Student: The target is a lipocalin-like domain-containing protein: MKDYIGTWRITEMDQWDMDYIDMESPGRIVIDKNGQGKIHFGAVDVEIDCRLESHGGGARLGFSFEGNDECDPVSGRGWALIDGEEMAGHIFFHLGDDSEFKAKRQNKKPLRSAE

The starting nanobody, numbered sequentially, is: QVQLAESGGGLVQPGGSLRLSCSASGGTSGILVMGWYRQAPGKQRELVASIGVGPSRKTNYADSVKGRFTISRDNVEKRVYLEMNNLKPEDTAVYYCNAKTKDTDYWGQGTQVTVSS

Computed backbone of the complex, before any changes:
Amino acid sequence: MKDYIGTWRITEMDQWDMDYIDMESPGRIVIDKNGQGKIHFGAVDVEIDCRLESHGGGARLGFSFEGNDECDPVSGRGWALIDGEEMAGHIFFHLGDDSEFKAKRQNKKPLRSAE
Amino acid sequence: QVQLAESGGGLVQPGGSLRLSCSASGGTSGILVMGWYRQAPGKQRELVASIGVGPSRKTNYADSVKGRFTISRDNVEKRVYLEMNNLKPEDTAVYYCNAKTKDTDYWGQGTQVTVSS
């Protein structure tokens, strides 16, 4: 799970374009050291609860979530895999939409090292 | 500004079906809900059906159309559809596409639906 910790900038979803994803603020997935976190995109704000899970002989991050889409309560599940700075996964809203997503690790490089 | 264009209206016999389509263009950022309203002569504009753009897919229907009309959407193409089945003379009206943001509503110019023998 350690490699999943951080802030991930959503770069793509198959159900929504970037105009929707970023309409209130940049779409993000945040995973903390306790395996909790948040997802925001569009008018969606949810809290997540993460676990490593077995899938096809490997491991992936599984999560459940609850929160709101605008003023409507939502809940669901999803999973993510990472490869270096890239994340890909799926989110499934209970009685709602399913979508693939992609994200990039939000770069935390010190400003002096970037110069 | 959002621009809405309706299509699919027309004349149909009682018991018939029509499918309305609406496309949104221009500054579509911030749209949260899309839907259909209708206005018959001498009556106020009333909600027919609405659907949320977000993943909850929250829908609302007027009681008079439940079970007969179905709203759906395509988020990528910025389209909303109204499938109207088992049409009745009282469904005769101008049907307007609507898009709602936090601050305001946008309206299409309307498409006539006439249900007559």

Tutor: All structures and outcomes here are computer predictions, with no laboratory measurement behind them.

Student: Could P55L with R57Q give the binder a tighter hold on the target?

Tutor: No, the predicted hold is far looser. In the starting CDR2, Pro55 nestles against the target's Trp16, Val44, Asp69 and Phe93, while Arg57 forms a salt bridge with target Asp97. Leucine lacks proline's rigid ring and glutamine lacks the charge. Either could matter, but the variant has no reliable pose to inspect.

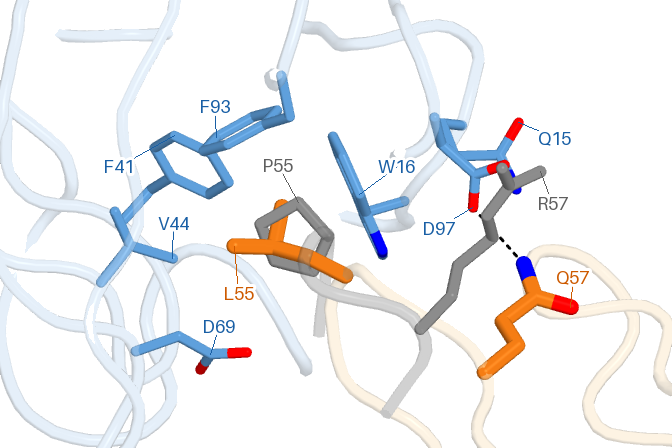
P55L and R57Q near target Trp16, Val44, Asp69, Phe93 and Asp97, with old side chains gray, new ones orange and target residues blue. Only one of the repeated predictions is pictured each time, with dashes for its possible hydrogen bonds; only those that persist from model to model count as bonds in the text.

Student: If K102R went into the binder, would the complex be more or less stable?

Tutor: More stable, by prediction. Lys102 in CDR3 has no lasting contact, whereas arginine forms salt bridges with the target's Glu24 and Glu70. Its broad, charged tip probably bridges those acids more easily. This variant becomes the current lead.

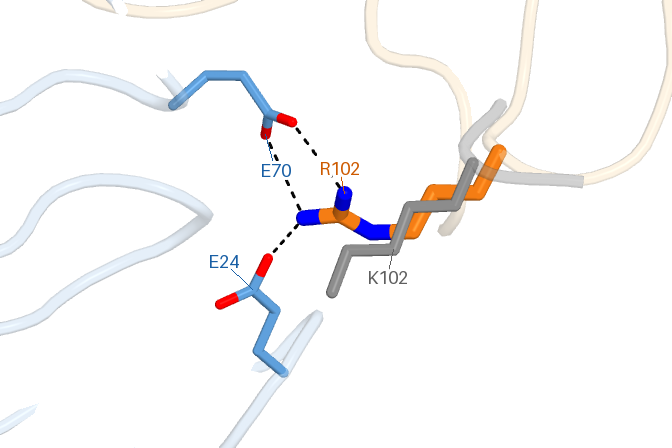
K102R with target Glu24 and Glu70.

Student: How does adding I31F and L32Y compare with the current lead in predicted affinity?

Tutor: It is predicted to outperform it. In CDR1, position 31 trades a glancing contact with target Met23 for one with target Tyr20, and Tyr32 rests on Met23 as leucine did. Framework Asn75 leaves the target's Trp16 and hydrogen-bonds to its Gln15 backbone. Aromatic rings may suit this hydrophobic patch, though neither mutation can be credited alone. Both are carried forward.

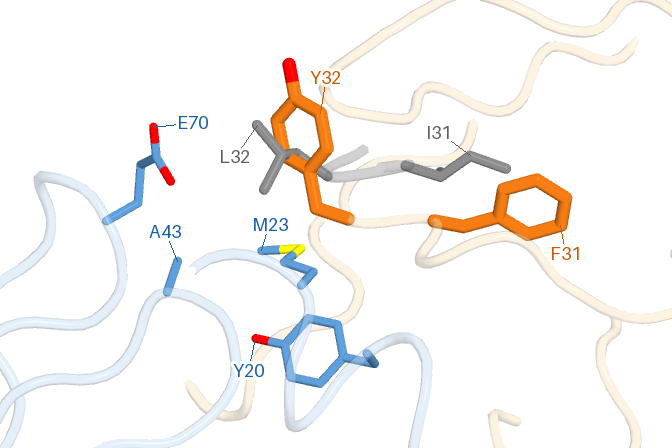
I31F and L32Y near target Tyr20 and Met23.

Student: Would the variant with F31W and G54T be expected to bind less well?

Tutor: Yes, much weaker binding is predicted. Trp31 makes no stable contact. In CDR2, Gly54 only grazes the target's Trp16, Tyr20, Asp69 and Asp97; threonine presses against Tyr20 and hydrogen-bonds to Asp69. However, the binder's Tyr32, Pro55 and Lys58 lose their packing on Met23, Asp69 and Asp72, respectively. The added bulk may displace the loops.

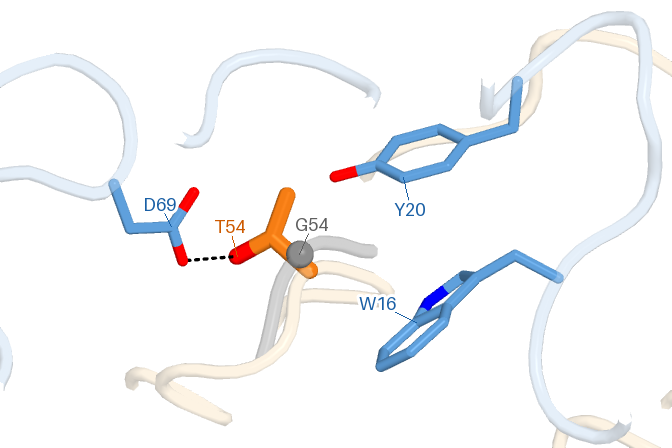
G54T among target Trp16, Tyr20 and Asp69.

Student: Going by the predictions, is S29E worth synthesizing if my goal is tighter binding?

Tutor: Probably not; predicted binding is about the same. Ser29 in CDR1 just brushes target Asp19. With glutamate there, both its backbone and the binder's Thr28 hydrogen-bond to Asp19. Placing one acid near another may offset those gains. The current lead keeps serine.

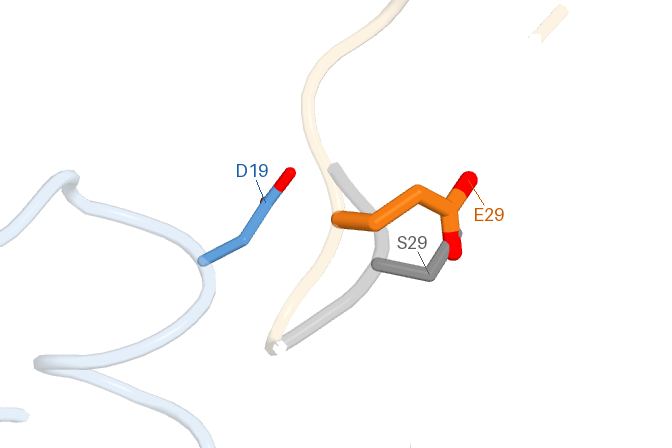
S29E beside target Asp19.

Student: Do T28A and S29F together reduce the binder's hold?

Tutor: Yes, the modelled hold drops sharply. Ala28 cannot make threonine's hydrogen bond to target Asp17, and Phe29 finds no lasting partner. The binder's Tyr32 leaves Met23, and framework Arg73 and Lys78 lose their salt bridges to target Asp97 and Asp17. Such scattered losses suggest the whole binder shifts.

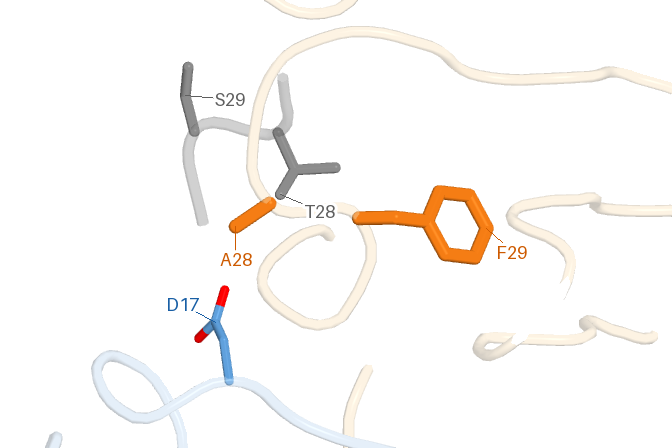
T28A and S29F near target Asp17, with the old binder overlaid on the new pose.

Student: Could G54Y with K58H tighten the hold?

Tutor: No, a far looser hold is predicted, with no dependable pose. Tyrosine puts a large ring where glycine had no side chain, and mostly neutral histidine is a poor substitute for Lys58's salt bridge to target Asp72. Crowding and lost charge are both plausible causes.

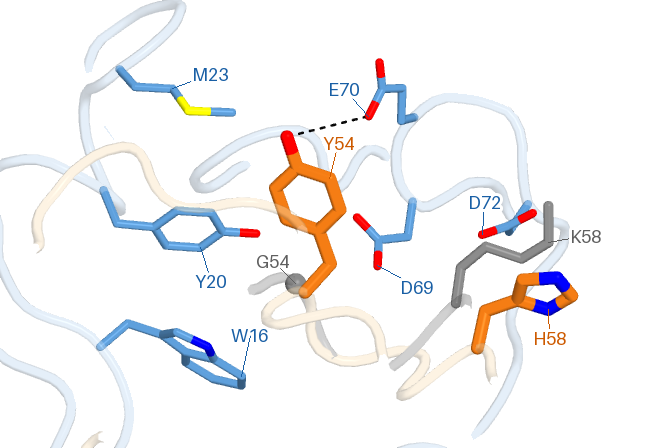
G54Y and K58H near target Trp16, Tyr20, Asp69 and Asp72.

Student: With Y32L and R102K, would the complex be more or less stable?

Tutor: Less stable, in the prediction. Both restore starting residues. Leu32 still lies against target Met23, but Lys102 only skims target Glu24, giving up arginine's packing on Met23 and its salt bridges to Glu24 and Glu70. That agrees with arginine's earlier benefit, although leucine may contribute to the decline.

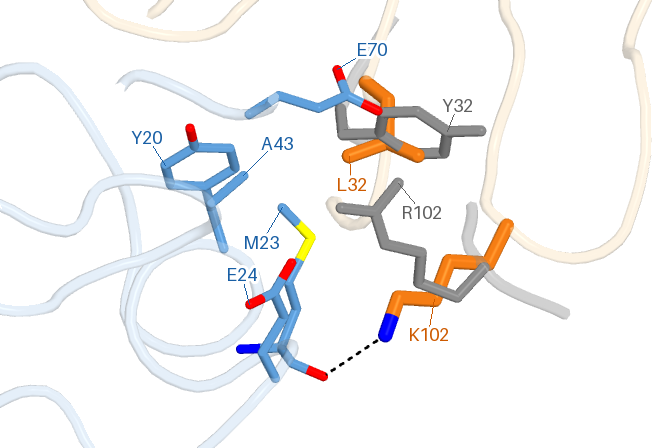
Y32L and R102K near target Met23, Glu24 and Glu70.

Student: How does G54P with R102Y compare with the current lead?

Tutor: Its predicted affinity falls far short, and its placement is uncertain. Proline restricts the backbone where glycine allowed unusual angles, and tyrosine cannot form Arg102's salt bridges with the target's glutamates. This trial cannot separate those effects.

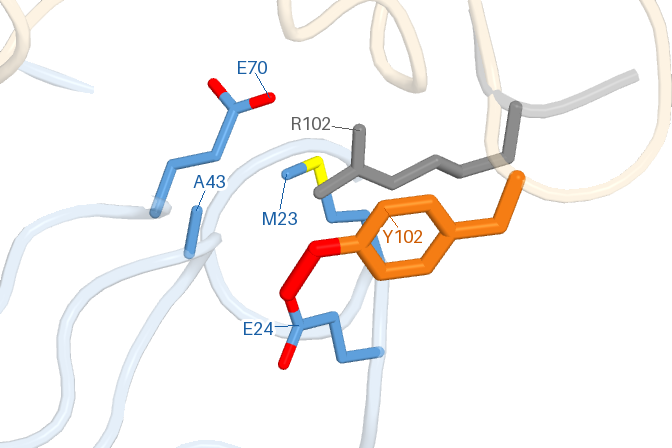
R102Y near target Met23, Glu24 and Glu70.

Student: Would one expect Y32T with K58I to bind less well?

Tutor: Yes, weaker binding is expected. Thr32 still contacts target Met23, and Ile58 touches target Asp72 but cannot form a salt bridge. The binder's Ser29 gains packing on target Asp19, apparently too little to compensate for the smaller side chain at 32, the missing charge, or both.

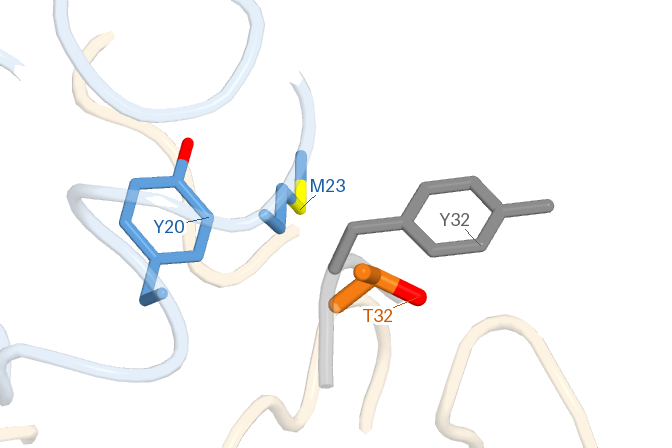
Y32T near target Tyr20 and Met23.

Student: Do the predictions make S29F with F31E worth trying for tighter binding?

Tutor: No, it is predicted to bind far worse. Phe29 only grazes target Asp17, while Glu31 replaces a light contact with target Tyr20 by a negative charge close to Asp19, where repulsion is likely. The binder's Tyr32 and Lys58 also lose their packing, and its Arg73 loses the salt bridge to Asp97.

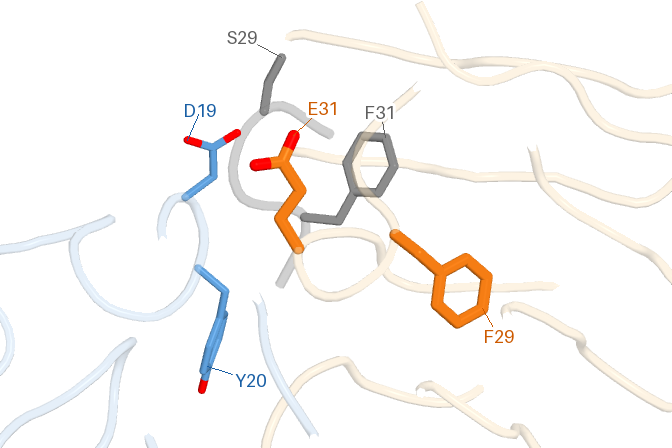
S29F and F31E near target Asp19 and Tyr20.

Student: Does T28A with D105E reduce the hold?

Tutor: No, the predicted hold becomes firmer. Ala28 gives up the hydrogen bond to target Asp17, but the backbone of the binder's Gly30 gains one, and Ser29 now packs against and hydrogen-bonds to target Asp19. CDR1 may settle more closely, although the binder's Lys58 loses its salt bridge to Asp72. Neither residue at CDR3 position 105 makes lasting contact, so the contacts leave its role unexplained. Both mutations join the current lead.

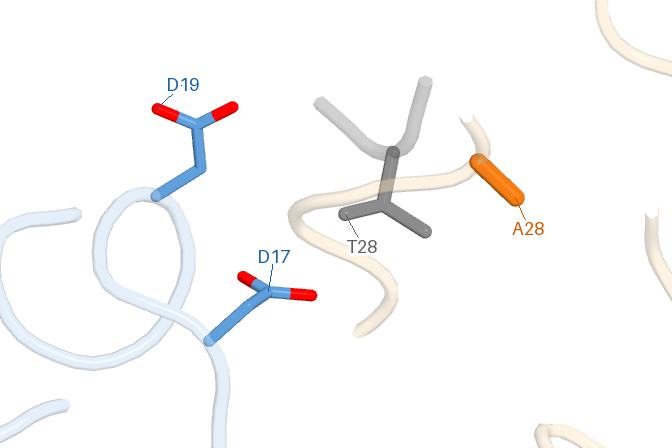
T28A near target Asp17 and Asp19.

Student: Could V53I with G54R give a tighter hold?

Tutor: No, the computed hold is much looser. Ile53 keeps valine's backbone hydrogen bond to target Trp16 but loses its packing on Tyr20. Arg54 forms salt bridges with the target's Asp69, Glu70 and Asp72, yet the binder's Tyr32 and Pro55 lose packing on Met23 and Asp69, and Ser56 loses its hydrogen bond to Asp72. Attractive charges apparently cannot make up for a disturbed fit.

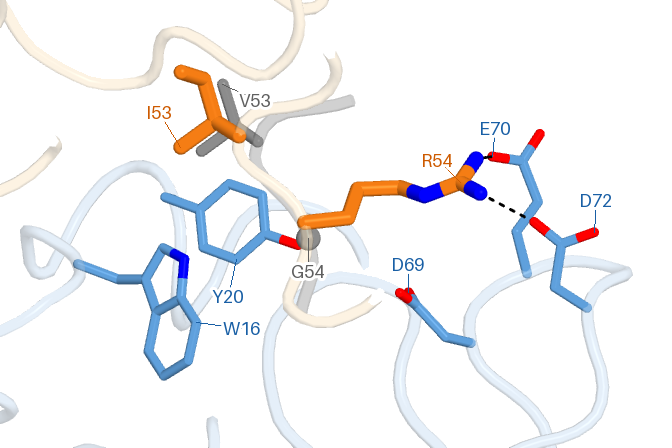
V53I and G54R near target Trp16, Tyr20, Asp69, Glu70 and Asp72.

Student: With G54Y alone, would the complex be more or less stable?

Tutor: Far less stable, by prediction, and no convincing pose emerges. Here the damage belongs to position 54 alone. Glycine's closeness to the target's Trp16, Tyr20, Asp69 and Asp97 probably leaves little room for a side chain, or the loop needs its flexibility. Either reading fits the threonine, proline and arginine variants too.

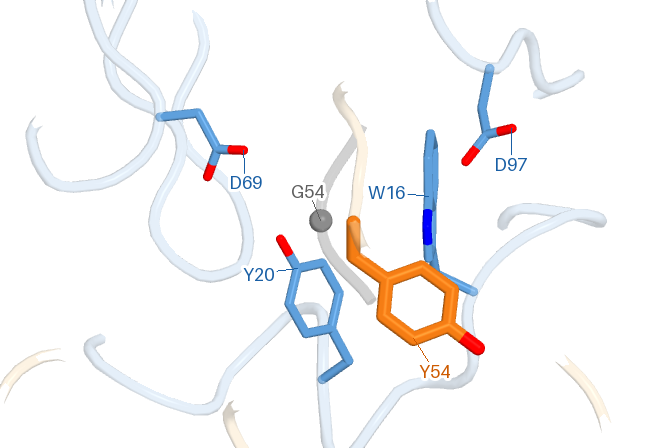
G54Y among target Trp16, Tyr20, Asp69 and Asp97.

Student: How does K58N compare with the current lead in computed affinity?

Tutor: It is predicted to match it closely. Asparagine lies against target Asp72 as lysine does. Lys58 already lacks its salt bridge in this design, which may explain why its charge is dispensable. Lysine stays.

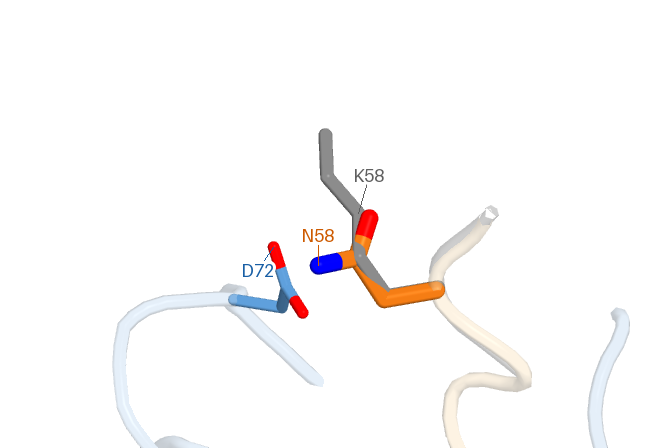
K58N beside target Asp72.

Student: Would the variant with S29F and G30H be expected to bind less well than the current lead?

Tutor: Yes, far weaker binding is predicted. Phe29 loses serine's hydrogen bond and packing with target Asp19. His30 replaces glycine's backbone bond to target Asp17 with a bond to that residue's backbone, and leans on Trp16 and Asp17. The binder's Phe31 gains packing on Asp19 and Tyr20, but Tyr32 leaves Tyr20 and Met23, and Arg73 loses its salt bridge to Asp97. The larger residues probably push CDR1 out of position.

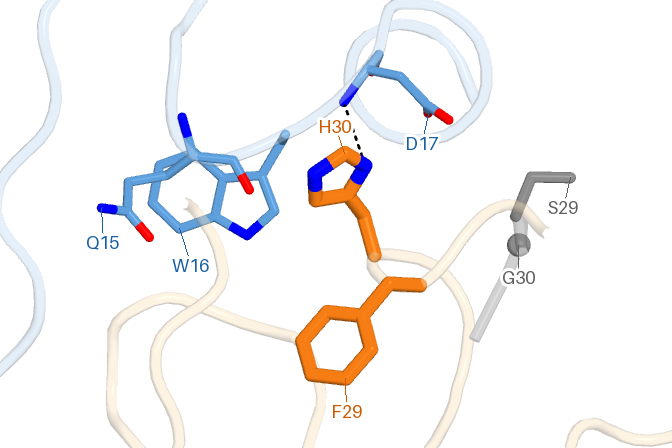
S29F and G30H near target Gln15, Trp16 and Asp17, with the old binder overlaid on the new pose.

Student: Which design is best overall?

Tutor: The one carrying T28A, I31F, L32Y, K102R and D105E, with a confidently modelled interface and far better predicted binding than the start: QVQLAESGGGLVQPGGSLRLSCSASGGASGFYVMGWYRQAPGKQRELVASIGVGPSRKTNYADSVKGRFTISRDNVEKRVYLEMNNLKPEDTAVYYCNAKTRDTEYWGQGTQVTVSS

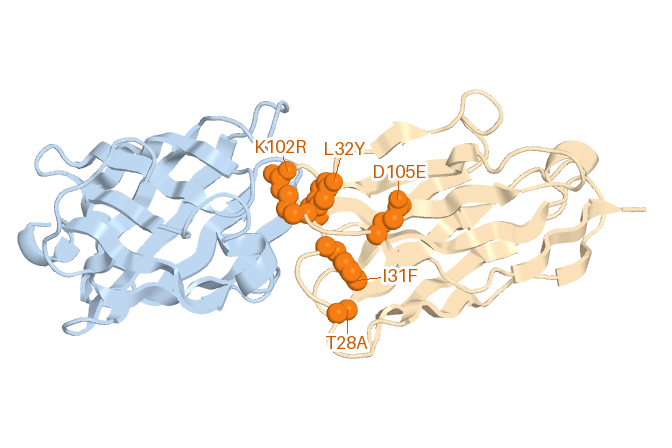
The final complex, with the target pale blue, the binder pale orange and side chains that differ from the start as orange spheres.

Student: What does this target want from a binder?

Tutor: The predictions favor a close-fitting CDR2. That means Val53 against the target's Tyr20, glycine at 54, and Pro55 against its Trp16, Phe41, Val44 and Phe93. Ser56 supplies hydrogen bonds to target Asp69 and Asp72, while position 58 accepts lysine or asparagine.

Positive side chains suit the surrounding acids: the binder's Arg57 and Arg73 pair with Asp97, and Lys78 with Asp17. Arginine is preferred to lysine at 102, although its lasting contact in the final model is with target Met23 rather than the glutamates.

In CDR1, the predictions favor small residues at 28 to 30, beside target Asp17 and Asp19, followed by Phe31 and Tyr32, with the tyrosine covering target Tyr20 and Met23.

They argue against replacing Gly54, and against new contacts that cost existing packing. Phenylalanine at 29, an acid at 31 and replacing Pro55 and Arg57 also look unfavorable, though those mutations appear only in combinations.